The binder, an antibody Fv, covered a patch of loops and adjoining strands, bearing both acidic and basic side chains, on an SHSP domain-containing protein from Planctomycetota bacterium. All structures and binding changes described here were predicted by computation, not observed.

Target: MHPLRRRTVVLVPIDFWERVNQLHREVNRLFDEALRAVRPALIFDTHIELIPPVDICVDEAFVTVVVALPGALPEDVDVALEGDDTLVVRGRIERPVWGRVVQQECRFGPFERHIRLPERVETANLSEAEMSEGLLVVRLRRKRL

Starting binder: VH: EVQLVESGGGLVQPGGSLRLSCAASGFTLSDADIHWVRQAPGKGLEWVGLILVKYDAAIYDPKFQDRATISADNSKNTAYLQMNSLRAEDTAVYYCARTDDSGLAYWGQGTLVTVSS VL: DIQMTQSPSSLSASVGDRVTITCRASRDIEGYLNWYQQKPGKAPKVLIYYADKLEEGVPSRFSGSGSGTDYTLTISSLQPEDFATYYCLQQGGPSTTFGQGTKVEIK

Folding the sequences together gives this model.
């Protein structure tokens, strides 16, 4: 069982971080396109952000959030519930040394994901989060109504 | 005032099908989970399944998974239970129910389905 | 899937008796256990929710207790209107499960 810590994150406007991330992705894309067109052998791998993919599942009792974090160590992942409607997952995935990177589609480095839940959840009886085989699974009890 | 009214019960033959309605009033159906529960004469309560109306997704007890379909029509504020391949043991009063913070707190009066030759 | 075992299946009691009904879940349901009363020809009515919380309008002679897998409904002094069938219901897992029911009859 992998321990997780509950903590409150200071709230920023909800679309702020998304706008920053969107700008970073556009800048990275433009740089990559320009560098590939002029000097393919000198392509710089800059501005690649790690944005962990997320599934959200709902059943009778739970909203379950599944975050793909291949290579993450449980001690390097923090999970917190902001209010009753936002799950914050932050941490870092270190890239092991396997030699020179000649093609990169895997994402490594720091991450922070603010996940708006599809409904409000209970804050008093939080279930433990689990991490296994590269998946973080967070079960959140649904509010009745 | 929250109300649920089941309809569509009656006599059906073995191998036949039924389609029950659960008309909701006093609340918006898509804000709720709607459960179907049945009770054979002289027997206990048996959970059939539910629909998560907001997500248009149903969850069933495994014994009904193959032959039950629970759905909702938000424009009519009504949930439905379709059951196929009916047998005598499907004879029961069928209830729909809605949860609140105290569980299945709102129930209809039920509709009787009799499966008989 | 969570199995619920309710006991006894029936009991006979007199007005004024203390009545105890139990339910056991096959795994920890974290207190998400409700108690229902059903009279003949009527839909079930919630008495106790979240193991020990009394529903509004329900007499204080009804009480619930328990945690984990073991839960109890107690009627401290049985009244004539309490002769009915009682069910537990778990909502602690992905699906919902009723106990088998306990019929409380007049002695």
């Amino acid at each position: 069982m992998h321990p997780l810590r509950r903590r409150t994150v200071v709230l920023v406007p909800i679309d702020f971080w998304e706008r920053v991330n969107q700008l970073h992705r556009e800048v990275n894309r433009l740089f990559d396109e320009a560098l590939r067109a002029v000097r393919p052998a000198l392509i710089f791998d800059t501005h690649i952000e790690l944005i962990p993919p997320v599934d959200i599942c709902v059943d009778e009792a739970f909203v379950t959030v599944v975050v793909a974090l291949p290579g993450a160590l449980p001690e390097d992942v923090d999970v917190a519930l902001e209010g009753d409607d936002t799950l914050v997952v932050r941490g870092r995935i270190e890239r092991p040394v396997w030699g020179r990177v000649v093609q990169q589609e895997c994402r490594f480095g720091p991450f922070e994901r603010h996940i708006r839940l599809p409904e409000r959840v209970e804050t008093a009886n939080l279930s433990e989060a689990e991490m296994s085989e590269g998946l973080l699974v967070v079960r959140l009890r649904r509010k009745r109504l | 005032e929250v109300q649920l009214v089941e309809s569509g019960g009656g006599l059906v033959q073995p191998g036949g099908s039924l389609r029950l309605s659960c008309a909701a009033s006093g609340f918006t159906l898509s804000d709720a989970d709607i459960h179907w529960v049945r009770q054979a004469p002289g027997k206990g309560l048996e959970w059939v399944g539910l629909i998560l109306v907001k997500y248009d997704a149903a969850i069933y007890d495994p014994k009904f998974q193959d032959r039950a379909t629970i759905s909702a029509d938000n424009s009519k504020n009504t949930a439905y239970l379709q059951m196929n391949s009916l047998r005598a043991e499907d004879t029961a009063v069928y209830y729909c129910a809605r949860t609140d913070d105290s569980g299945l707190a709102y129930w209809g009066q039920g509709t009787l389905v009799t499966v008989s030759s | 899937d969570i199995q619920m075992t309710q006991s006894p299946s029936s009991l006979s009691a007199s007005v004024g008796d203390r009545v105890t009904i139990t339910c056991r879940a096959s795994r920890d349901i974290e207190g998400y256990l409700n108690w229902y009363q059903q009279k003949p020809g009527k839909a079930p009515k919630v008495l106790i929710y979240y193991a020990d919380k009394l529903e509004e309008g329900v007499p204080s002679r009804f009480s619930g207790s328990g945690s984990g897998t073991d839960y109890t409904l107690t009627i401290s002094s049985l009244q004539p209107e309490d002769f009915a069938t009682y069910y537990c219901l778990q909502q602690g897992g992905p699906s919902t499960t009723f106990g088998q029911g306990t019929k409380v009859e007049i002695k």

Binder residues are marked HC (heavy chain) or LC (light chain) and numbered sequentially along each chain, without an antibody numbering scheme. Unmarked residues belong to the target. Each variant was compared with the parent, the best design up to that point.

At the start, HC CDR-H2 lay against V58, D59, E60, P118 and E119, and HC D33 paired with R142. The LC loops met D59, E60, R139, R141 and R144.

## Variant 1

The swaps were Y to E at LC position 32 and G to D at LC position 92. The tyrosine had packed against R141, and the glycine backbone had hydrogen-bonded to it.

With these swaps, predicted affinity fell, and the parent was kept. No reliable pose emerged. Acids might seem suited to an arginine, but the lost ring or a crowded glycine site may have outweighed any attraction.

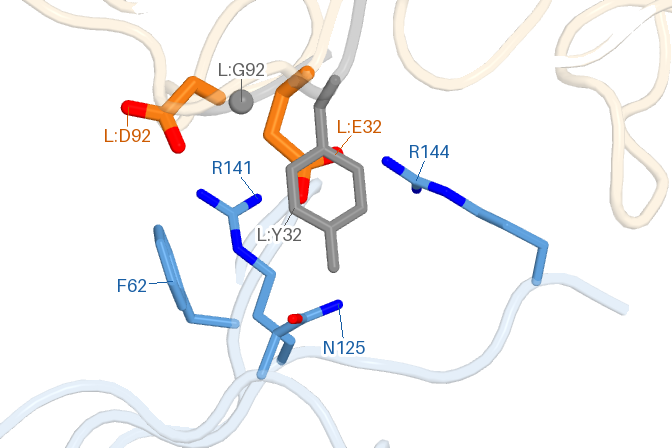
LC Y32E and G92D overlaid on the parent's pose near F62, R141 and R144, with old side chains gray, new ones orange and target residues blue. In every panel, a dashed line is a polar contact in that particular model; only those that persist from model to model count as bonds in the text.

## Variant 2

This variant changed L to Y at HC position 52 and Q to K at LC position 91. The leucine had rested on V58 and D59, while the glutamine had hydrogen bonds and packing with E60 and R144.

The pair greatly hindered predicted binding and was dropped. The complex could not be modelled confidently. The tyrosine may have been too bulky, or the lysine repelled by R144.

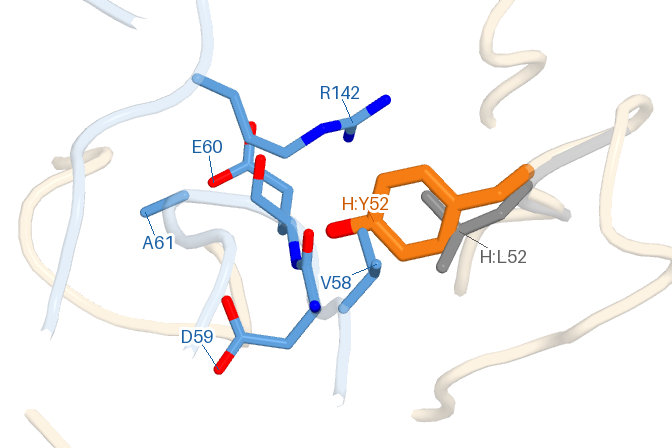
HC L52Y overlaid on the parent's pose near V58, D59 and R142.

## Variant 3

LC CDR-L3 received G to I at position 93, P to N at 94 and T to D at 96. The glycine had grazed E60, A61 and F62, and the threonine E60. The proline had packed on D59 and shared a backbone hydrogen bond with E60.

The predicted effect was favorable, and this variant became the parent. In a shifted pose, LC I93 packed on F62, LC Y32 gained A61 and F62, and LC Y50 hydrogen-bonded to R141. Covering the hydrophobic F62 plausibly offset the costs: LC N94 only brushed R7, LC D96 sat near the like-charged E60, and backbone bonds to R141 and R144 were lost. No swap could be credited alone.

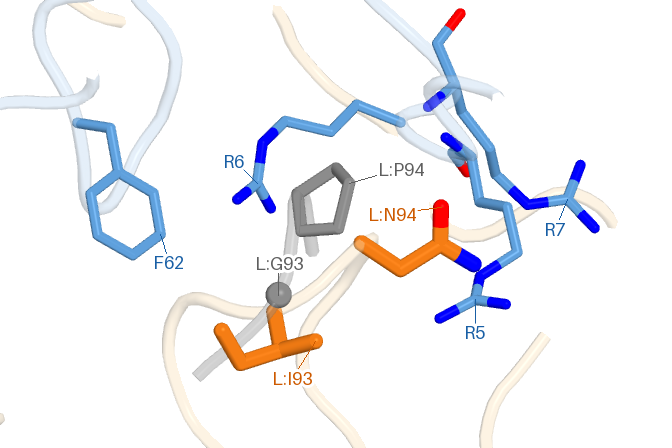
LC G93I and P94N near R7 and F62, with the old binder overlaid on the new pose.

## Variant 4

The swaps were I to V at LC position 29, which had no stable target contact, and Q to D at LC position 91, which had hydrogen-bonded to E60.

The variant was predicted to bind about as well as the parent, which was retained. LC V29 made no lasting contact either. LC D91 formed a salt bridge with R144 but lay close to E60, so attraction and repulsion may have cancelled.

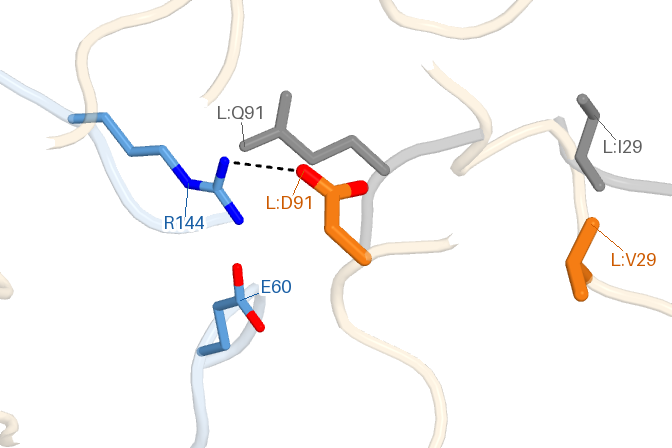
LC I29V and Q91D, shown with E60 and R144.

## Variant 5

The LC received N to I at position 34, Y to H at 50 and D to T at 96. The asparagine had no steady contact, the tyrosine had hydrogen-bonded to R141, and the aspartate had lain near E60.

Predicted affinity fell sharply, and the swaps were discarded. LC I34 and H50 did not engage the target, and LC T96 only grazed E60. LC Y32 lost A61 and F62, and LC Q91 lost its bond to E60. These losses apparently outweighed any relief of charge repulsion.

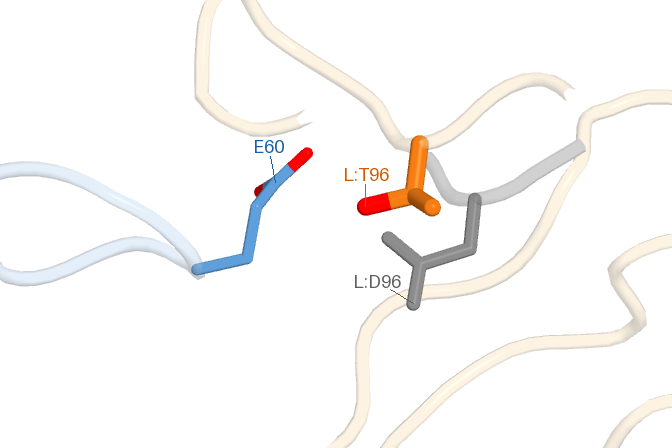
LC D96T beside E60.

## Variant 6

The HC swaps were D to L at position 33, A to P at 58 and G to P at 103. Only the aspartate had a steady contact, a salt bridge with R142.

Together they severely hindered modelled binding, and the parent stood. No dependable pose was found. Leucine cannot pair with R142, a likely cost, although a proline could also have strained its loop.

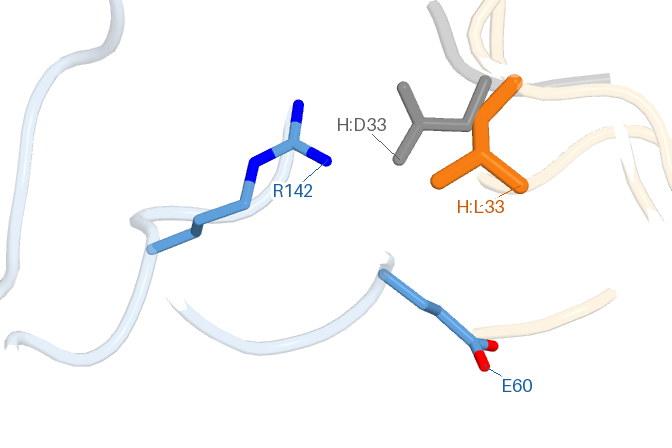
HC D33L near E60 and R142.

## Variant 7

This variant changed Q to S at LC position 91 and N back to P at LC position 94. The glutamine had hydrogen-bonded to E60, and the asparagine had brushed R7.

The computed effect on binding was unfavorable, so neither swap was kept. The pose moved, with LC P94 packing on E60, A61 and F62 and LC G92 regaining its bond to R141. However, LC S91 made only glancing contacts, and LC E30 lost its salt bridge with R139. Serine was perhaps too short to replace glutamine.

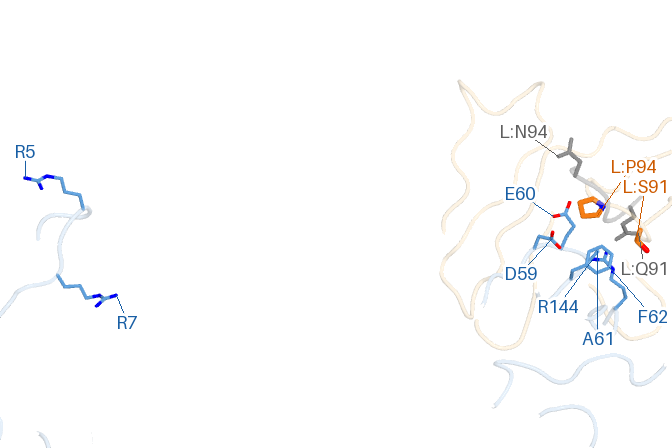
LC Q91S and N94P near D59, E60, A61, F62 and R144.

## Variant 8

The swaps were D to Y at HC position 101, I to Q at LC position 93 and D to K at LC position 96. The old residues had, respectively, grazed R144, packed on F62 and lain near E60.

The variant was modelled as a badly compromised binder and set aside. It had no credible pose, even though lysine complements E60 in charge. Losing the hydrophobic contact with F62 was one possible cause.

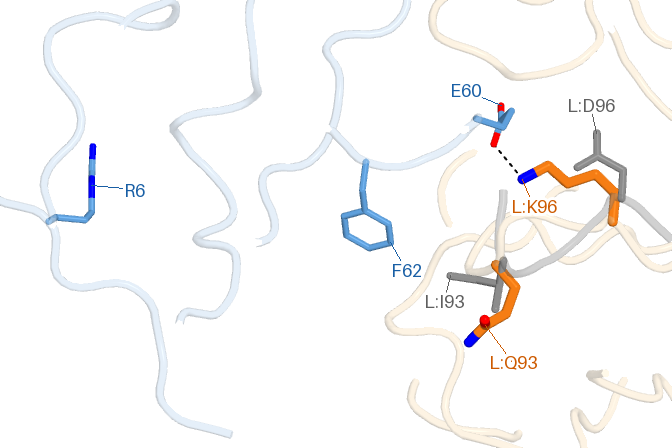
LC I93Q and D96K near R6, E60 and F62.

## Variant 9

This variant changed G to S at HC position 103, which had no steady contact, and Y to W at LC position 32. The tyrosine had packed on A61, F62 and R141 and hydrogen-bonded to R141.

Expected affinity declined, leaving the parent in place. LC W32 kept the packing but not the hydrogen bond, and HC S103 added no contact. This suggested a role for the tyrosine hydroxyl, though the serine may have contributed.

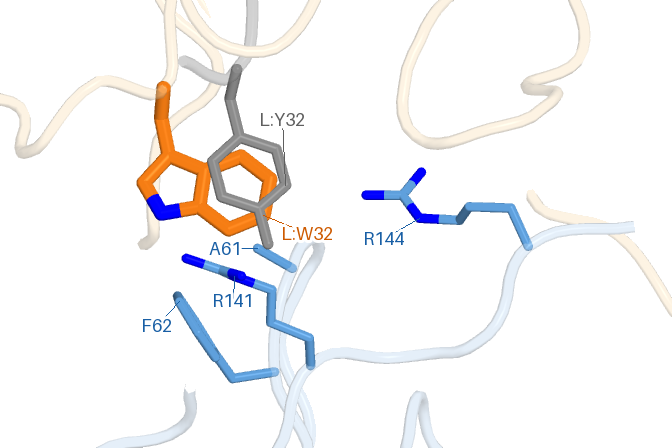
LC Y32W near A61, F62, R141 and R144.

## Variant 10

The swaps were D to F at HC position 100, D to L at HC position 101 and Y to D at LC position 50. Both aspartates had skimmed R144, the first also L145, and the tyrosine had hydrogen-bonded to R141.

The combination was roughly neutral for predicted binding and was not adopted. HC F100 packed on L145, HC L101 made a backbone bond with R144, and LC D50 formed a salt bridge with R141. HC R98 and S102 gained hydrogen bonds, while LC Y32 lost A61. The contacts did not explain the lack of improvement.

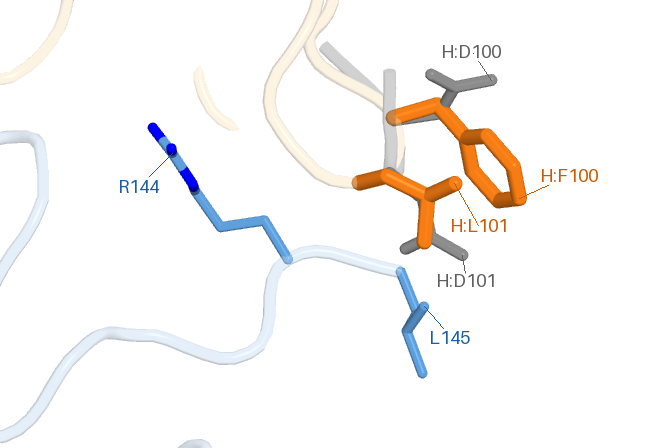
HC D100F and D101L beside R144 and L145.

## Variant 11

The LC received E to N at position 30 and G to S at 92. The glutamate had paired with R139 while lying near E128, and the glycine had lightly touched E60, A61 and F62.

The predicted effect was strongly unfavorable, and the parent remained. No pose could be trusted. The lost charge may have mattered, or, as in variant 1, LC position 92 may have needed the small size and flexibility of glycine.

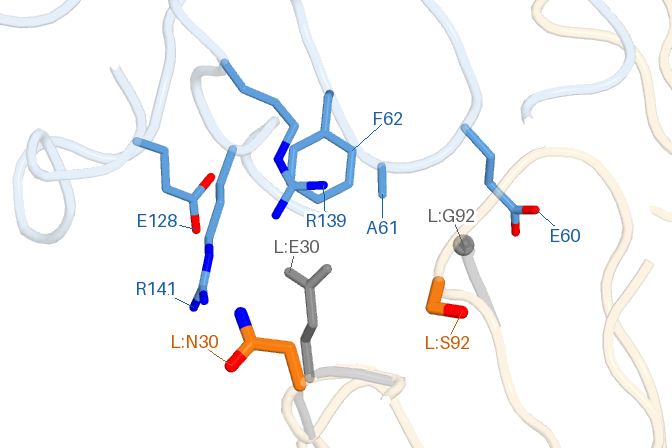
LC E30N and G92S overlaid on the parent's pose near E60, F62, E128 and R139.

## Variant 12

This variant changed Q to D at LC position 91, which had hydrogen-bonded to E60, and S to R at LC position 95, which had no stable contact.

It was predicted to be an improved binder and became the parent. The pose shifted, and LC D91 held R144 by a salt bridge and a backbone hydrogen bond, while the LC R95 backbone bonded to E60. HC I59 gained E60, LC N94 gained D59, and LC G92 bonded to R141. LC Y32 left A61 and F62, and LC E30 left R139. Because the aspartate had brought no gain in variant 4, the arginine probably helped, perhaps by reseating the loop or offsetting nearby negative charge.

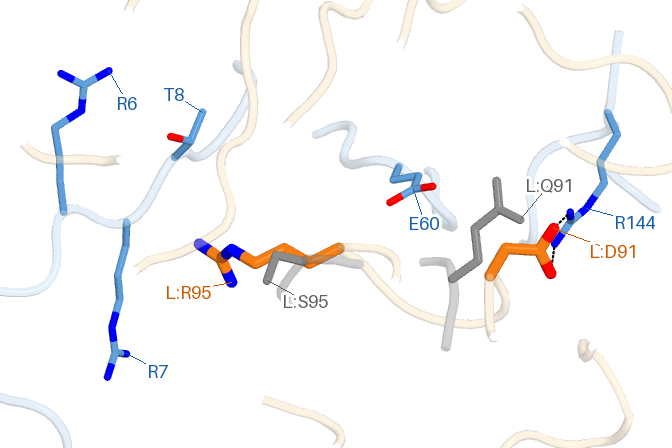
LC Q91D and S95R near R7, E60 and R144.

## Variant 13

The swaps were Y to W at HC position 55 and E to P at LC position 30. The tyrosine had packed on V58 and P118 and hydrogen-bonded to E119. The glutamate now had a salt bridge with R141.

Computed affinity dropped steeply, and both were rejected. The binder could not be placed reliably. Tryptophan is larger and lacks the hydroxyl, while proline removes a charge and constrains the backbone, so either could have been responsible.

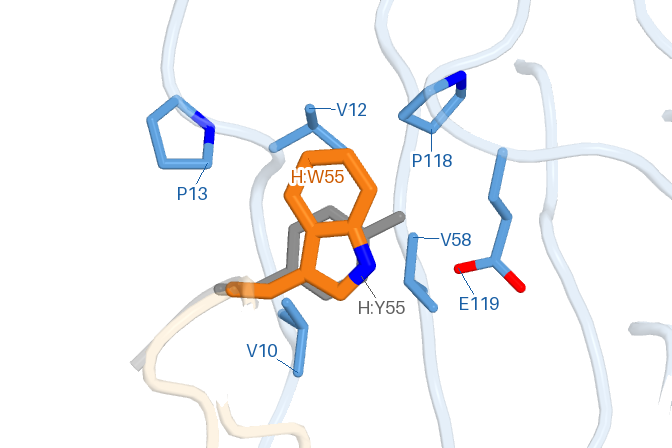
HC Y55W overlaid on the parent's pose near V58, P118 and E119.

## Variant 14

This variant changed Y to Q at HC position 55, Y to R at LC position 32 and D to N at LC position 91. The HC tyrosine had contacted V58, P118 and E119, the LC tyrosine R141, and the aspartate R144.

The set greatly hindered predicted binding and was not kept. Its pose was uncertain. Removing two rings and a salt bridge while placing an arginine near R141 probably disrupted several anchors at once.

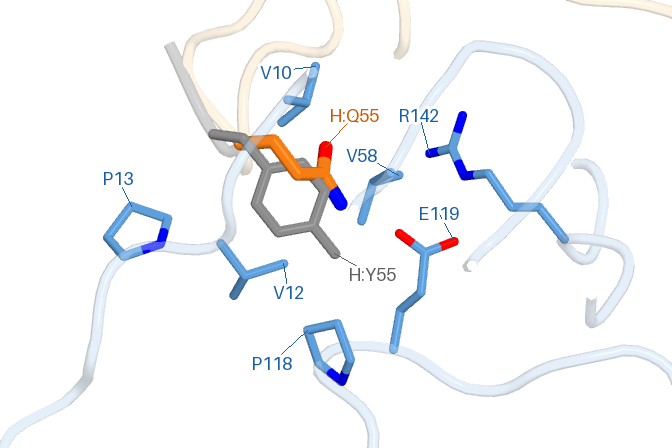
HC Y55Q overlaid on the parent's pose near V58, P118 and E119.

## Variant 15

HC CDR-H2 received A to L at position 57 and A to P at 58. Neither alanine had a steady target contact.

The modelled effect was favorable, making this the new parent. HC L57 only brushed V58, HC P58 made no stable contact, and HC L52 moved its packing from V58 to R142. These small changes did not clearly explain the gain, although proline may have stiffened the loop. Its acceptance here suggested that the other swaps caused the decline in variant 6.

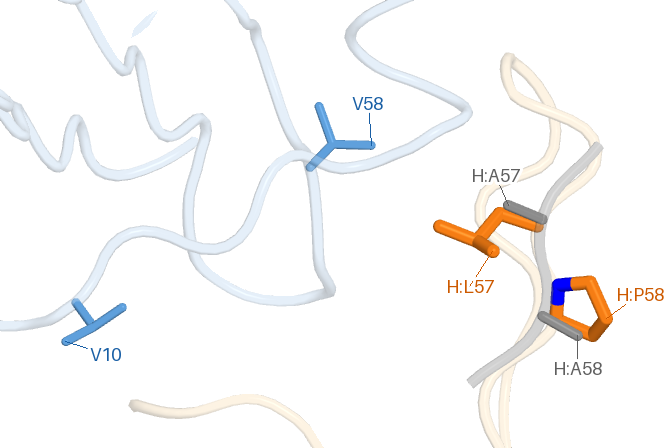
HC A57L and A58P near V10 and V58.

## Variant 16

The swaps were T to S at HC position 99, which had grazed R144 and L145, and E to L at LC position 55, which had no lasting contact.

The variant was predicted to be about equivalent to the parent, which was kept. Neither new residue engaged the target steadily, consistent with both positions being peripheral.

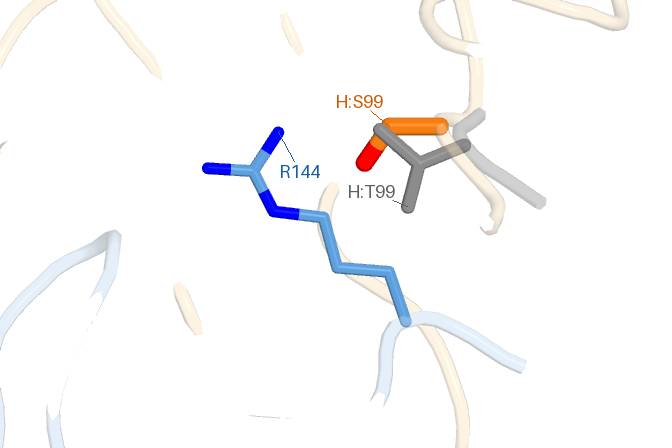
HC T99S near R144.

## Variant 17

The HC received D to Y at position 33 and Y to F at 55. The aspartate had paired with R142. The tyrosine had packed on V58, P118 and E119 and hydrogen-bonded to E119.

Predicted affinity fell markedly, and the parent was retained. No convincing pose was obtained. The swaps removed the groups that bonded to R142 and E119, and either loss could have accounted for the result.

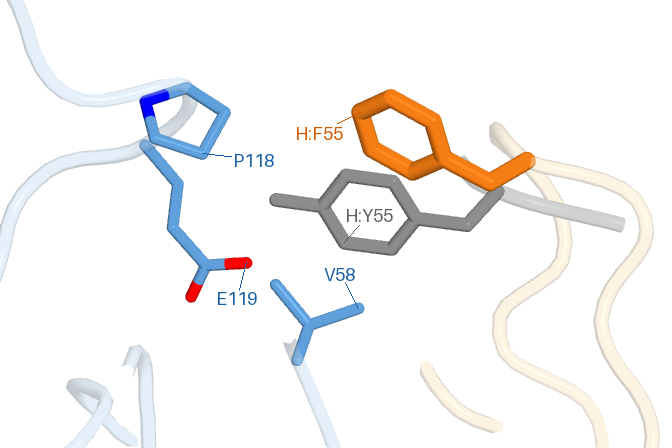
HC Y55F overlaid on the parent's pose near V58, P118 and E119.

## What the predictions favored

Variant 15, which carried forward the swaps of variants 3 and 12, was the best design. It was predicted to bind far better than the start, with moderate confidence in its interface.

Final binder: VH: EVQLVESGGGLVQPGGSLRLSCAASGFTLSDADIHWVRQAPGKGLEWVGLILVKYDLPIYDPKFQDRATISADNSKNTAYLQMNSLRAEDTAVYYCARTDDSGLAYWGQGTLVTVSS VL: DIQMTQSPSSLSASVGDRVTITCRASRDIEGYLNWYQQKPGKAPKVLIYYADKLEEGVPSRFSGSGSGTDYTLTISSLQPEDFATYYCLQDGINRDTFGQGTKVEIK

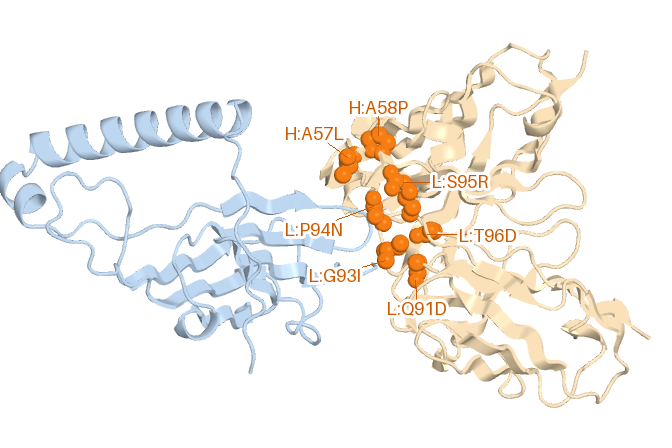
The final complex, with the target pale blue, the binder pale orange and side chains that differ from the start as orange spheres.

The predictions favored aspartates at HC 33 and LC 91 to pair with R142 and R144, the latter helping when accompanied by LC R95. They favored tyrosines, which both pack and hydrogen-bond, at HC 55 against V58, P118 and E119 and at LC 32 against R141. The acidic D59 and E60 were held mainly by aliphatic packing from HC L50, L52 and I59 and by hydrogen bonds involving the backbone at LC N94 and R95. The best design also kept the backbone bonds from HC K54 to P118 and LC G92 to R141, and gained LC I93, HC L57 and HC P58.

The predictions disfavored variants that replaced either tyrosine, even with another aromatic, removed the acid at HC 33 or LC 30, or added a side chain at LC 92. Charge matching alone was a poor guide, since both variants that replaced LC D96 fared much worse despite its closeness to E60. Because swaps always came in groups, these preferences remained inferences.